A tryptophan on one of the target's helices is the landmark of this site, with several arginines and a loop proline nearby. The target is AlpA, a phage transcriptional regulator from Burkholderiales, possibly just one domain of it, and the binder is a 94-residue minibinder. Every structure and every effect on binding here is a computational call, and none is measured.

Target: MSNQLADQPRSMLRIEQVMERIQRGRSWIWEAVRRGEFPAPRRLSPRCTRWDSASVDQWIEQQLKEVL

Starting binder: DSLAALRQRLIDEEIVLSLYRILRRHFPREYGGADIEILRRAVRRVKEREPPMYAYVSDLLAAGTLSEREKEEAVMILVEPVEEAYAEVERELQ

Predicted structure:
Amino acid sequence: MSNQLADQPRSMLRIEQVMERIQRGRSWIWEAVRRGEFPAPRRLSPRCTRWDSASVDQWIEQQLKEVL
Amino acid sequence: DSLAALRQRLIDEEIVLSLYRILRRHFPREYGGADIEILRRAVRRVKEREPPMYAYVSDLLAAGTLSEREKEEAVMILVEPVEEAYAEVERELQ
Repeated sequence: MSNQLADQPRSMLRIEQVMERIQRGRSWIWEAVRRGEFPAPRRLSPRCTRWDSASVDQWIEQQLKEVL
Repeated sequence: DSLAALRQRLIDEEIVLSLYRILRRHFPREYGGADIEILRRAVRRVKEREPPMYAYVSDLLAAGTLSEREKEEAVMILVEPVEEAYAEVERELQ
């Protein structure tokens, strides 16, 4: 990945925001995480399971490269 | 087979006990009097409703590579859906 990922703004996404960003359902996300095919969430505290937006965006970019 | 089934039952119980400790430690006003049997039913409900999510956590514990702290962090993934199920089970028993 380029050095630009280290400098990009980050946010911590709830699963509903991930679903919207990648256009996939909750079950698909957890199945993909389990298989190691989608980034695992971070556990910030009880009641606070979130995905790093940079990791999700990196995944999206990788998917586009594999299609093209 | 019976050995794999036993291992899974032990993992399921470890998840229940970890959640019981997490909820009571972090939310003592809400869960200081929590009923572990209600929690067991809630966890079973989450396992049935969210099989891939539950299986992810179960697989992490089954790998045997996590410290006790790391196991608790993995189990925290289940806190929100288990809390919802706990409230449902509690209401149904009232």

The binder's helix 3 lies against the target helix bearing W30 and R34. Helix 1, the loop after it and helix 4 gather around the target's P46 and R47, and helix 4 also reaches its strand residue R43. Each trial makes substitutions in the binder and is compared with the reference, the best design so far, initially the starting binder.

What's the likely effect of E73Q with E80W? Prediction: likely a loss in binding. On helix 4, Q73 keeps the backbone hydrogen bond to the target's R43 and adds packing there, while W80 rests on R47 as the glutamate did. Removing negative charge beside these arginines may be the cost, though neither substitution is tested alone.

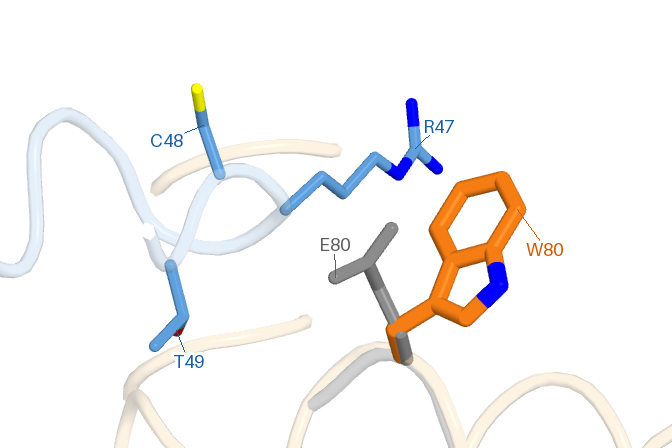
E80W beside the target's R47, C48 and T49, with the old side chain gray, the new one orange and target residues blue. Only one of the repeated predictions is pictured each time, with dashes for its possible hydrogen bonds; the text follows the consensus of the predictions, so the two can differ.

Is binding gained or reduced with F27E? Prediction: greatly reduced. The binder's loop phenylalanine touches the target's P46 and R47. Glutamate forms a salt bridge with R47 but leaves P46, as does the binder's I22. A charge pair seems a poor exchange for covering the nonpolar proline ring.

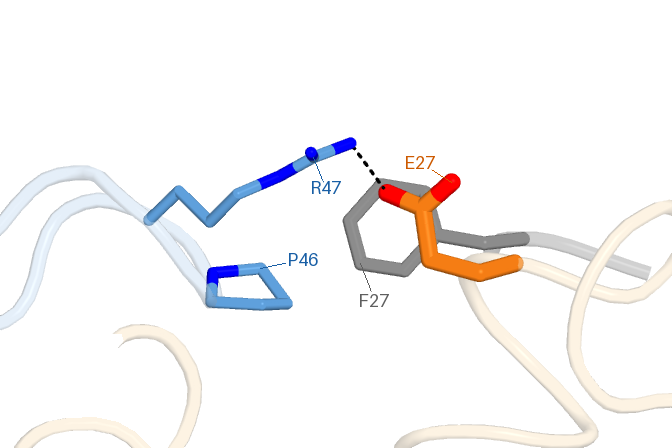
F27E with the target's P46 and R47.

Is binding to the target enhanced by the H26F, E83L variant? Prediction: no, sharply diminished. In the reference, H26 on helix 1 lies against the target's P46, and E83 on helix 4 pairs with R47. The variant has no reliably modelled placement, so its contacts are unknown, but leucine cannot form that salt bridge.

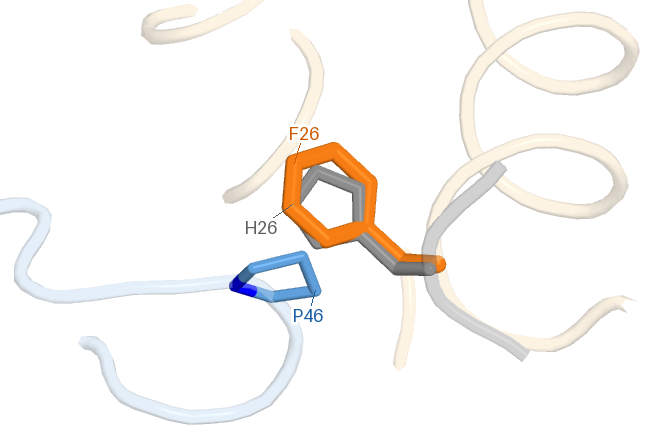
H26F with the target's P46.

After Y56I and E83V, does the binder bind the target more or less avidly? Prediction: far less avidly, it seems. Y56 on helix 3 spans the target's W30, V33 and R34, a surface that the shorter isoleucine may struggle to cover. Valine also removes the charge facing R47. No dependable complex emerges, and either change could be responsible.

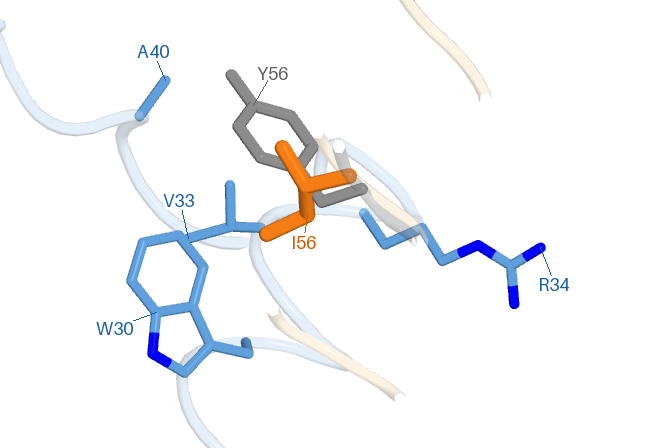
Y56I, laid onto the reference pose, with the target's W30, V33, R34 and A40.

Does M76D with E83A hurt the binder's binding? Prediction: yes, badly. Helix 4 gives up both a methionine that lies on the target's P46 and the glutamate paired with R47. The new arrangement is uncertain, but a short, charged aspartate is plausibly a poor partner for proline.

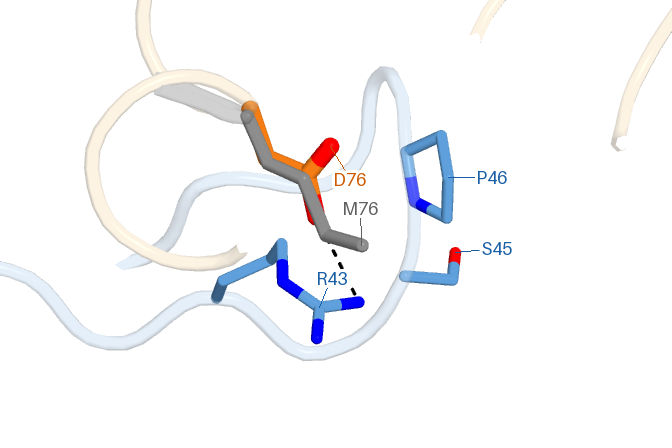
M76D with the target's R43, S45 and P46.

What's the likely effect of I22T with D59P? Prediction: likely a large loss in binding. I22 on helix 1 helps cover the target's P46, and D59 on helix 3 forms a salt bridge with R34. Threonine offers less nonpolar surface, while proline removes the charge and may distort the helix. These remain inferences, since the variant cannot be placed with confidence.

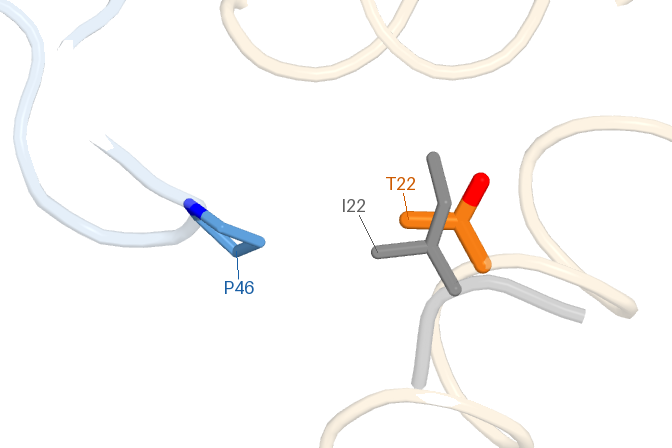
I22T with the target's P46.

Is binding gained or reduced with F27W and I77E? Prediction: greatly reduced, with no trustworthy pose. Tryptophan enlarges the ring that meets the target's P46 and R47. Glutamate replaces a helix 4 isoleucine nestled against the target's W30 and R43, where burying a charge could be costly.

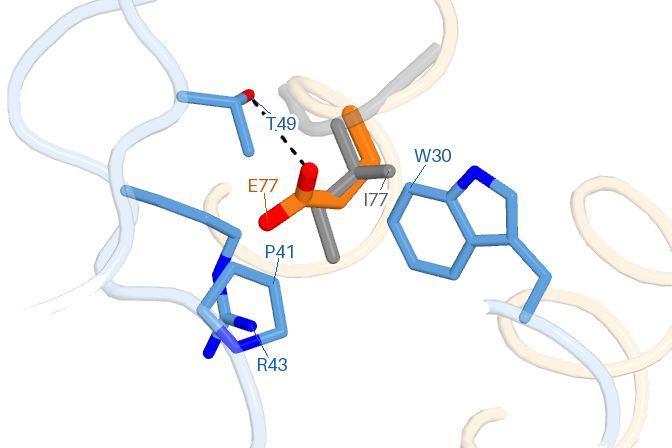
I77E with the target's W30, P41, R43 and T49.

Is binding to the target enhanced by the D59E variant? Prediction: no, essentially unaltered. The longer acid keeps the salt bridge with the target's R34 and now lies along that arginine, while the binder's A55 loses touch with it. The changes may offset each other, and the reference stays the same.

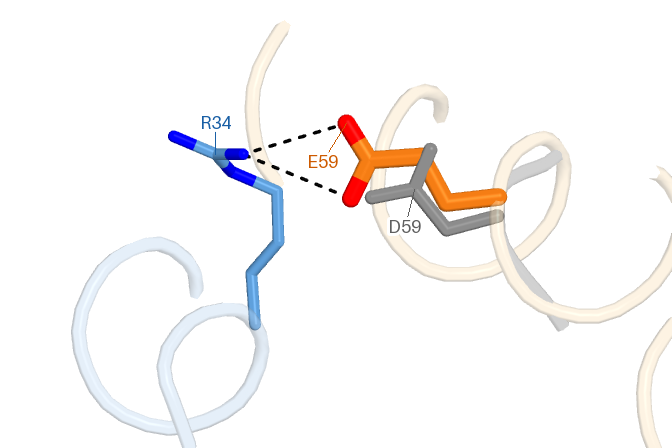
D59E with the target's R34.

After H26M and F27W, does the binder bind the target more or less avidly? Prediction: far less avidly, it seems. The binder's M26 still meets the target's P46, and W27 still meets P46 and R47. Elsewhere, the binder's E73 gains a salt bridge with R43 and I22 slips off P46. The proline may be less snugly enclosed, but the contacts do not explain so large a drop.

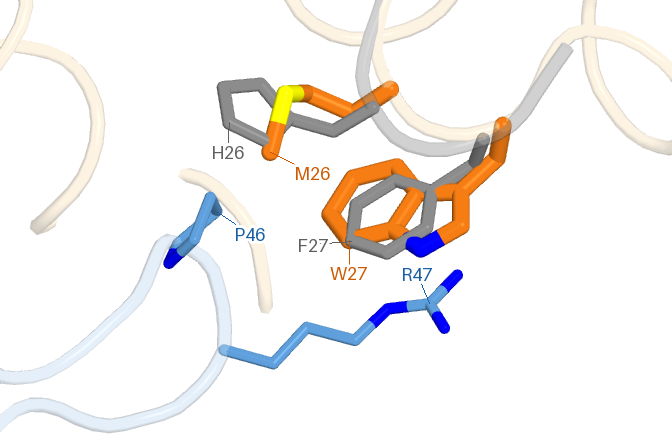
F27W and H26M with the target's P46 and R47.

Does V79R with E83L hurt the binder's binding? Prediction: yes, severely. V79 on helix 4 is part of the nonpolar cover over the target's P46. Arginine brings positive charge near R47 just as leucine removes a negative one, so repulsion is plausible, though no reliable structure shows it.

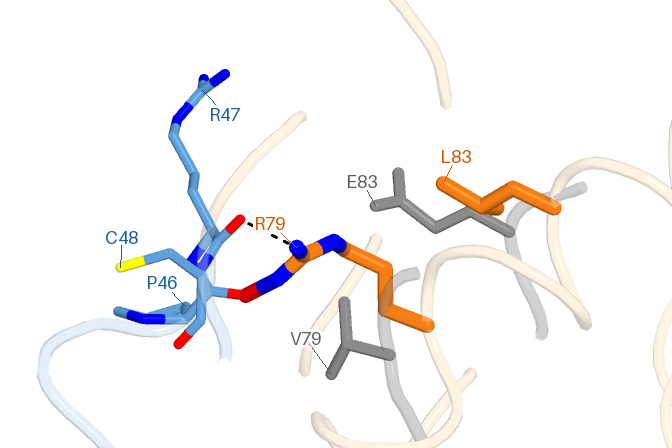
V79R and E83L with the target's P46, R47 and C48.

What's the likely effect of F27Y with M53D? Prediction: likely a large loss in binding. Tyrosine adds a hydroxyl to the ring beside the target's P46 and R47, and aspartate replaces a helix 3 methionine lying on the target's W30. Both make nonpolar contact points more polar, which may be why no convincing complex is modelled.

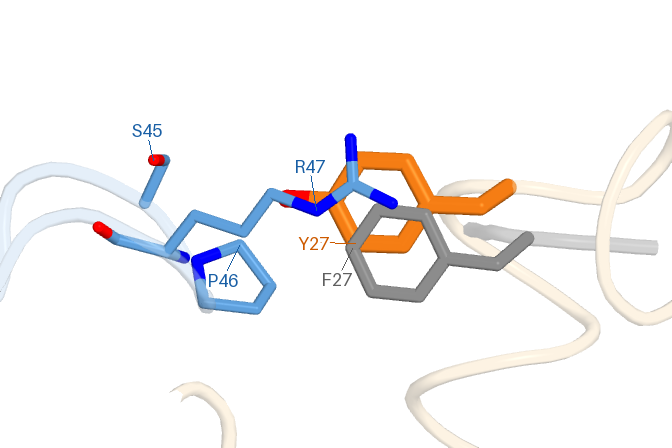
F27Y with the target's S45, P46 and R47.

Is binding gained or reduced with A55L and E83L? Prediction: greatly reduced, and the placement is uncertain. The small A55 on helix 3 touches the target's R34, where leucine might crowd. The R47 salt bridge from position 83 is also removed. Every variant lacking E83 has fared poorly, which suggests that it matters, although each carries a second substitution.

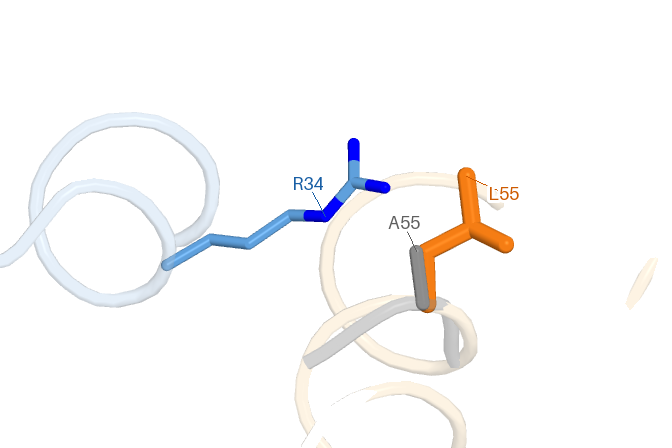
A55L with the target's R34.

Is binding to the target enhanced by the I77K variant? Prediction: no, sharply diminished. This substitution alone leaves the binder without a credible pose. Lysine puts positive charge where isoleucine meets the target's W30 and R43. Taken with the earlier glutamate variant, it suggests a position that needs a nonpolar side chain.

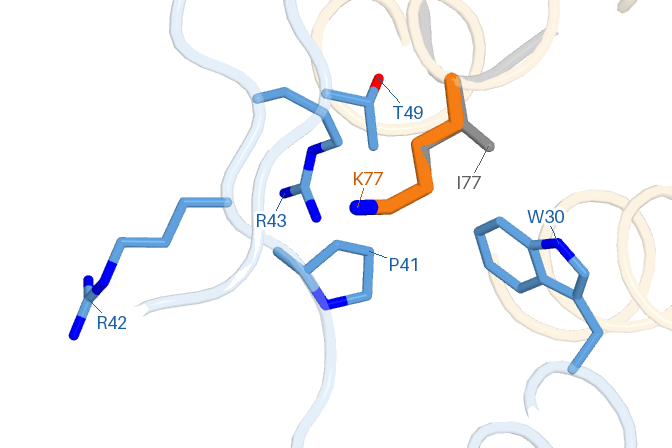
I77K, laid onto the reference pose, with the target's W30, P41, R42, R43 and T49.

After F27M, does the binder bind the target more or less avidly? Prediction: less avidly, it seems. Methionine keeps contact with the target's R47 but loses P46. The drop is milder than with glutamate, so nonpolar character probably helps, while phenylalanine's particular size and shape appear to fit best.

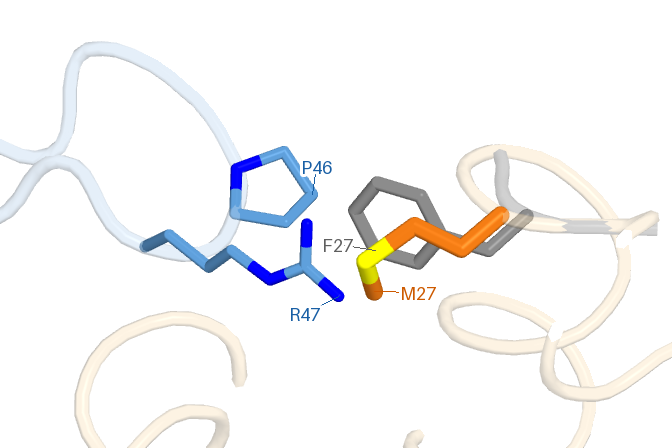
F27M with the target's P46 and R47.

Does P52D with M76E hurt the binder's binding? Prediction: yes, it hurts. On helix 3, D52 keeps proline's contacts with the target's S27, W30 and E31 and adds a hydrogen bond to S27, but brings like charge close to E31. E76 stays on P46 and both packs and pairs with R43. The binder's E50, E73 and E80 gain salt bridges to the target's R26, R43 and R50, respectively, while I22 leaves P46. Repulsion and lost packing may outweigh the new pairs.

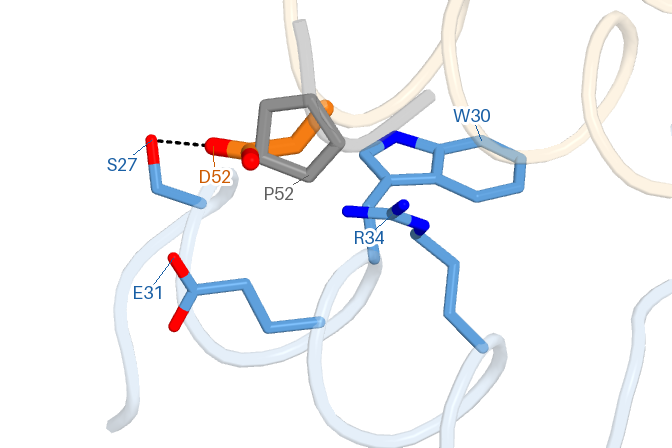
P52D with the target's S27, W30, E31 and R34.

What's the likely effect of D59E with A74F? Prediction: likely a gain in binding. E59 again lies along the target's R34 and keeps the salt bridge. On helix 4, A74 only grazes R43, whereas phenylalanine rests against it, and aromatic rings suit arginine's flat, charged end. The binder's A55 leaves R34, and E73 loses its backbone hydrogen bond to R43. Since D59E alone changed little, A74F probably supplies the gain. Both are carried into the new reference.

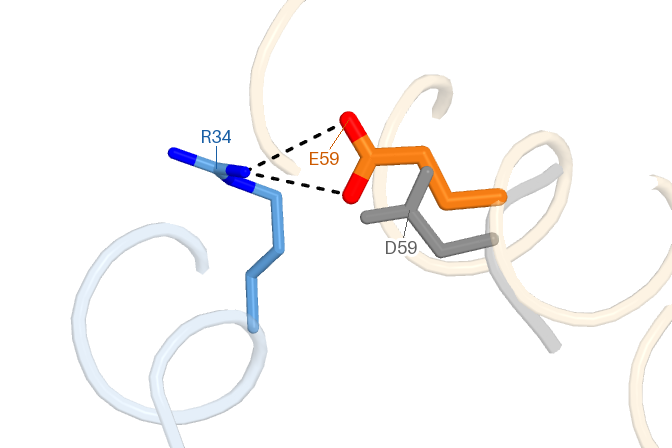
D59E with the target's R34.

Is binding gained or reduced with M76Y? Prediction: gained. In the new reference, M76 touches the target's S45 and P46. Tyrosine keeps these contacts and extends to R43. The acids tried here, each with another substitution, fared worse even when glutamate reached R43, so a broad ring seems better suited to this stretch. M76Y is carried forward.

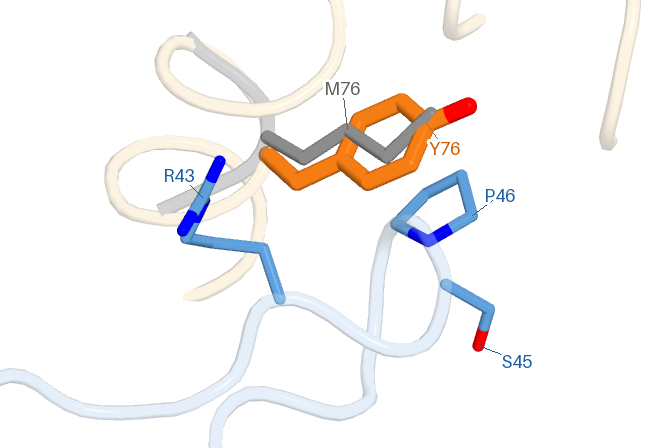
M76Y with the target's R43, S45 and P46.

The best design overall combines D59E, A74F and M76Y. It is predicted to bind far better than the starting binder, with a confidently modelled interface.

Final binder: DSLAALRQRLIDEEIVLSLYRILRRHFPREYGGADIEILRRAVRRVKEREPPMYAYVSELLAAGTLSEREKEEFVYILVEPVEEAYAEVERELQ

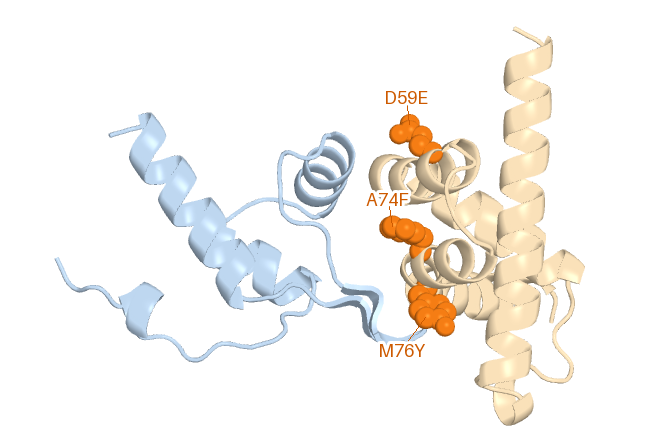
The final complex, with the target pale blue, the binder pale orange and side chains that differ from the start as orange spheres.

What does this target want from a binder? The predictions favor close nonpolar and aromatic packing, flanked by acids. The target's W30 is met by the binder's P52, M53, Y56 and I77, and its P46 by I22, H26, F27, Y76 and V79. Single substitutions give the clearest support to phenylalanine at 27, isoleucine at 77 and tyrosine at 76. The gains come from aromatic rings at 74 and 76, against the target's R43.

Around this packing, the binder's E30 and E83 pair with the target's R47, E50 pairs with R26, and either aspartate or glutamate at 59 serves R34. The predictions argue against charge at 27 or 77 and against trading cover of P46 for a salt bridge. More tentatively, because the evidence comes from paired substitutions, they also disfavor removing E83, shrinking Y56 or placing an acid beside the target's E31.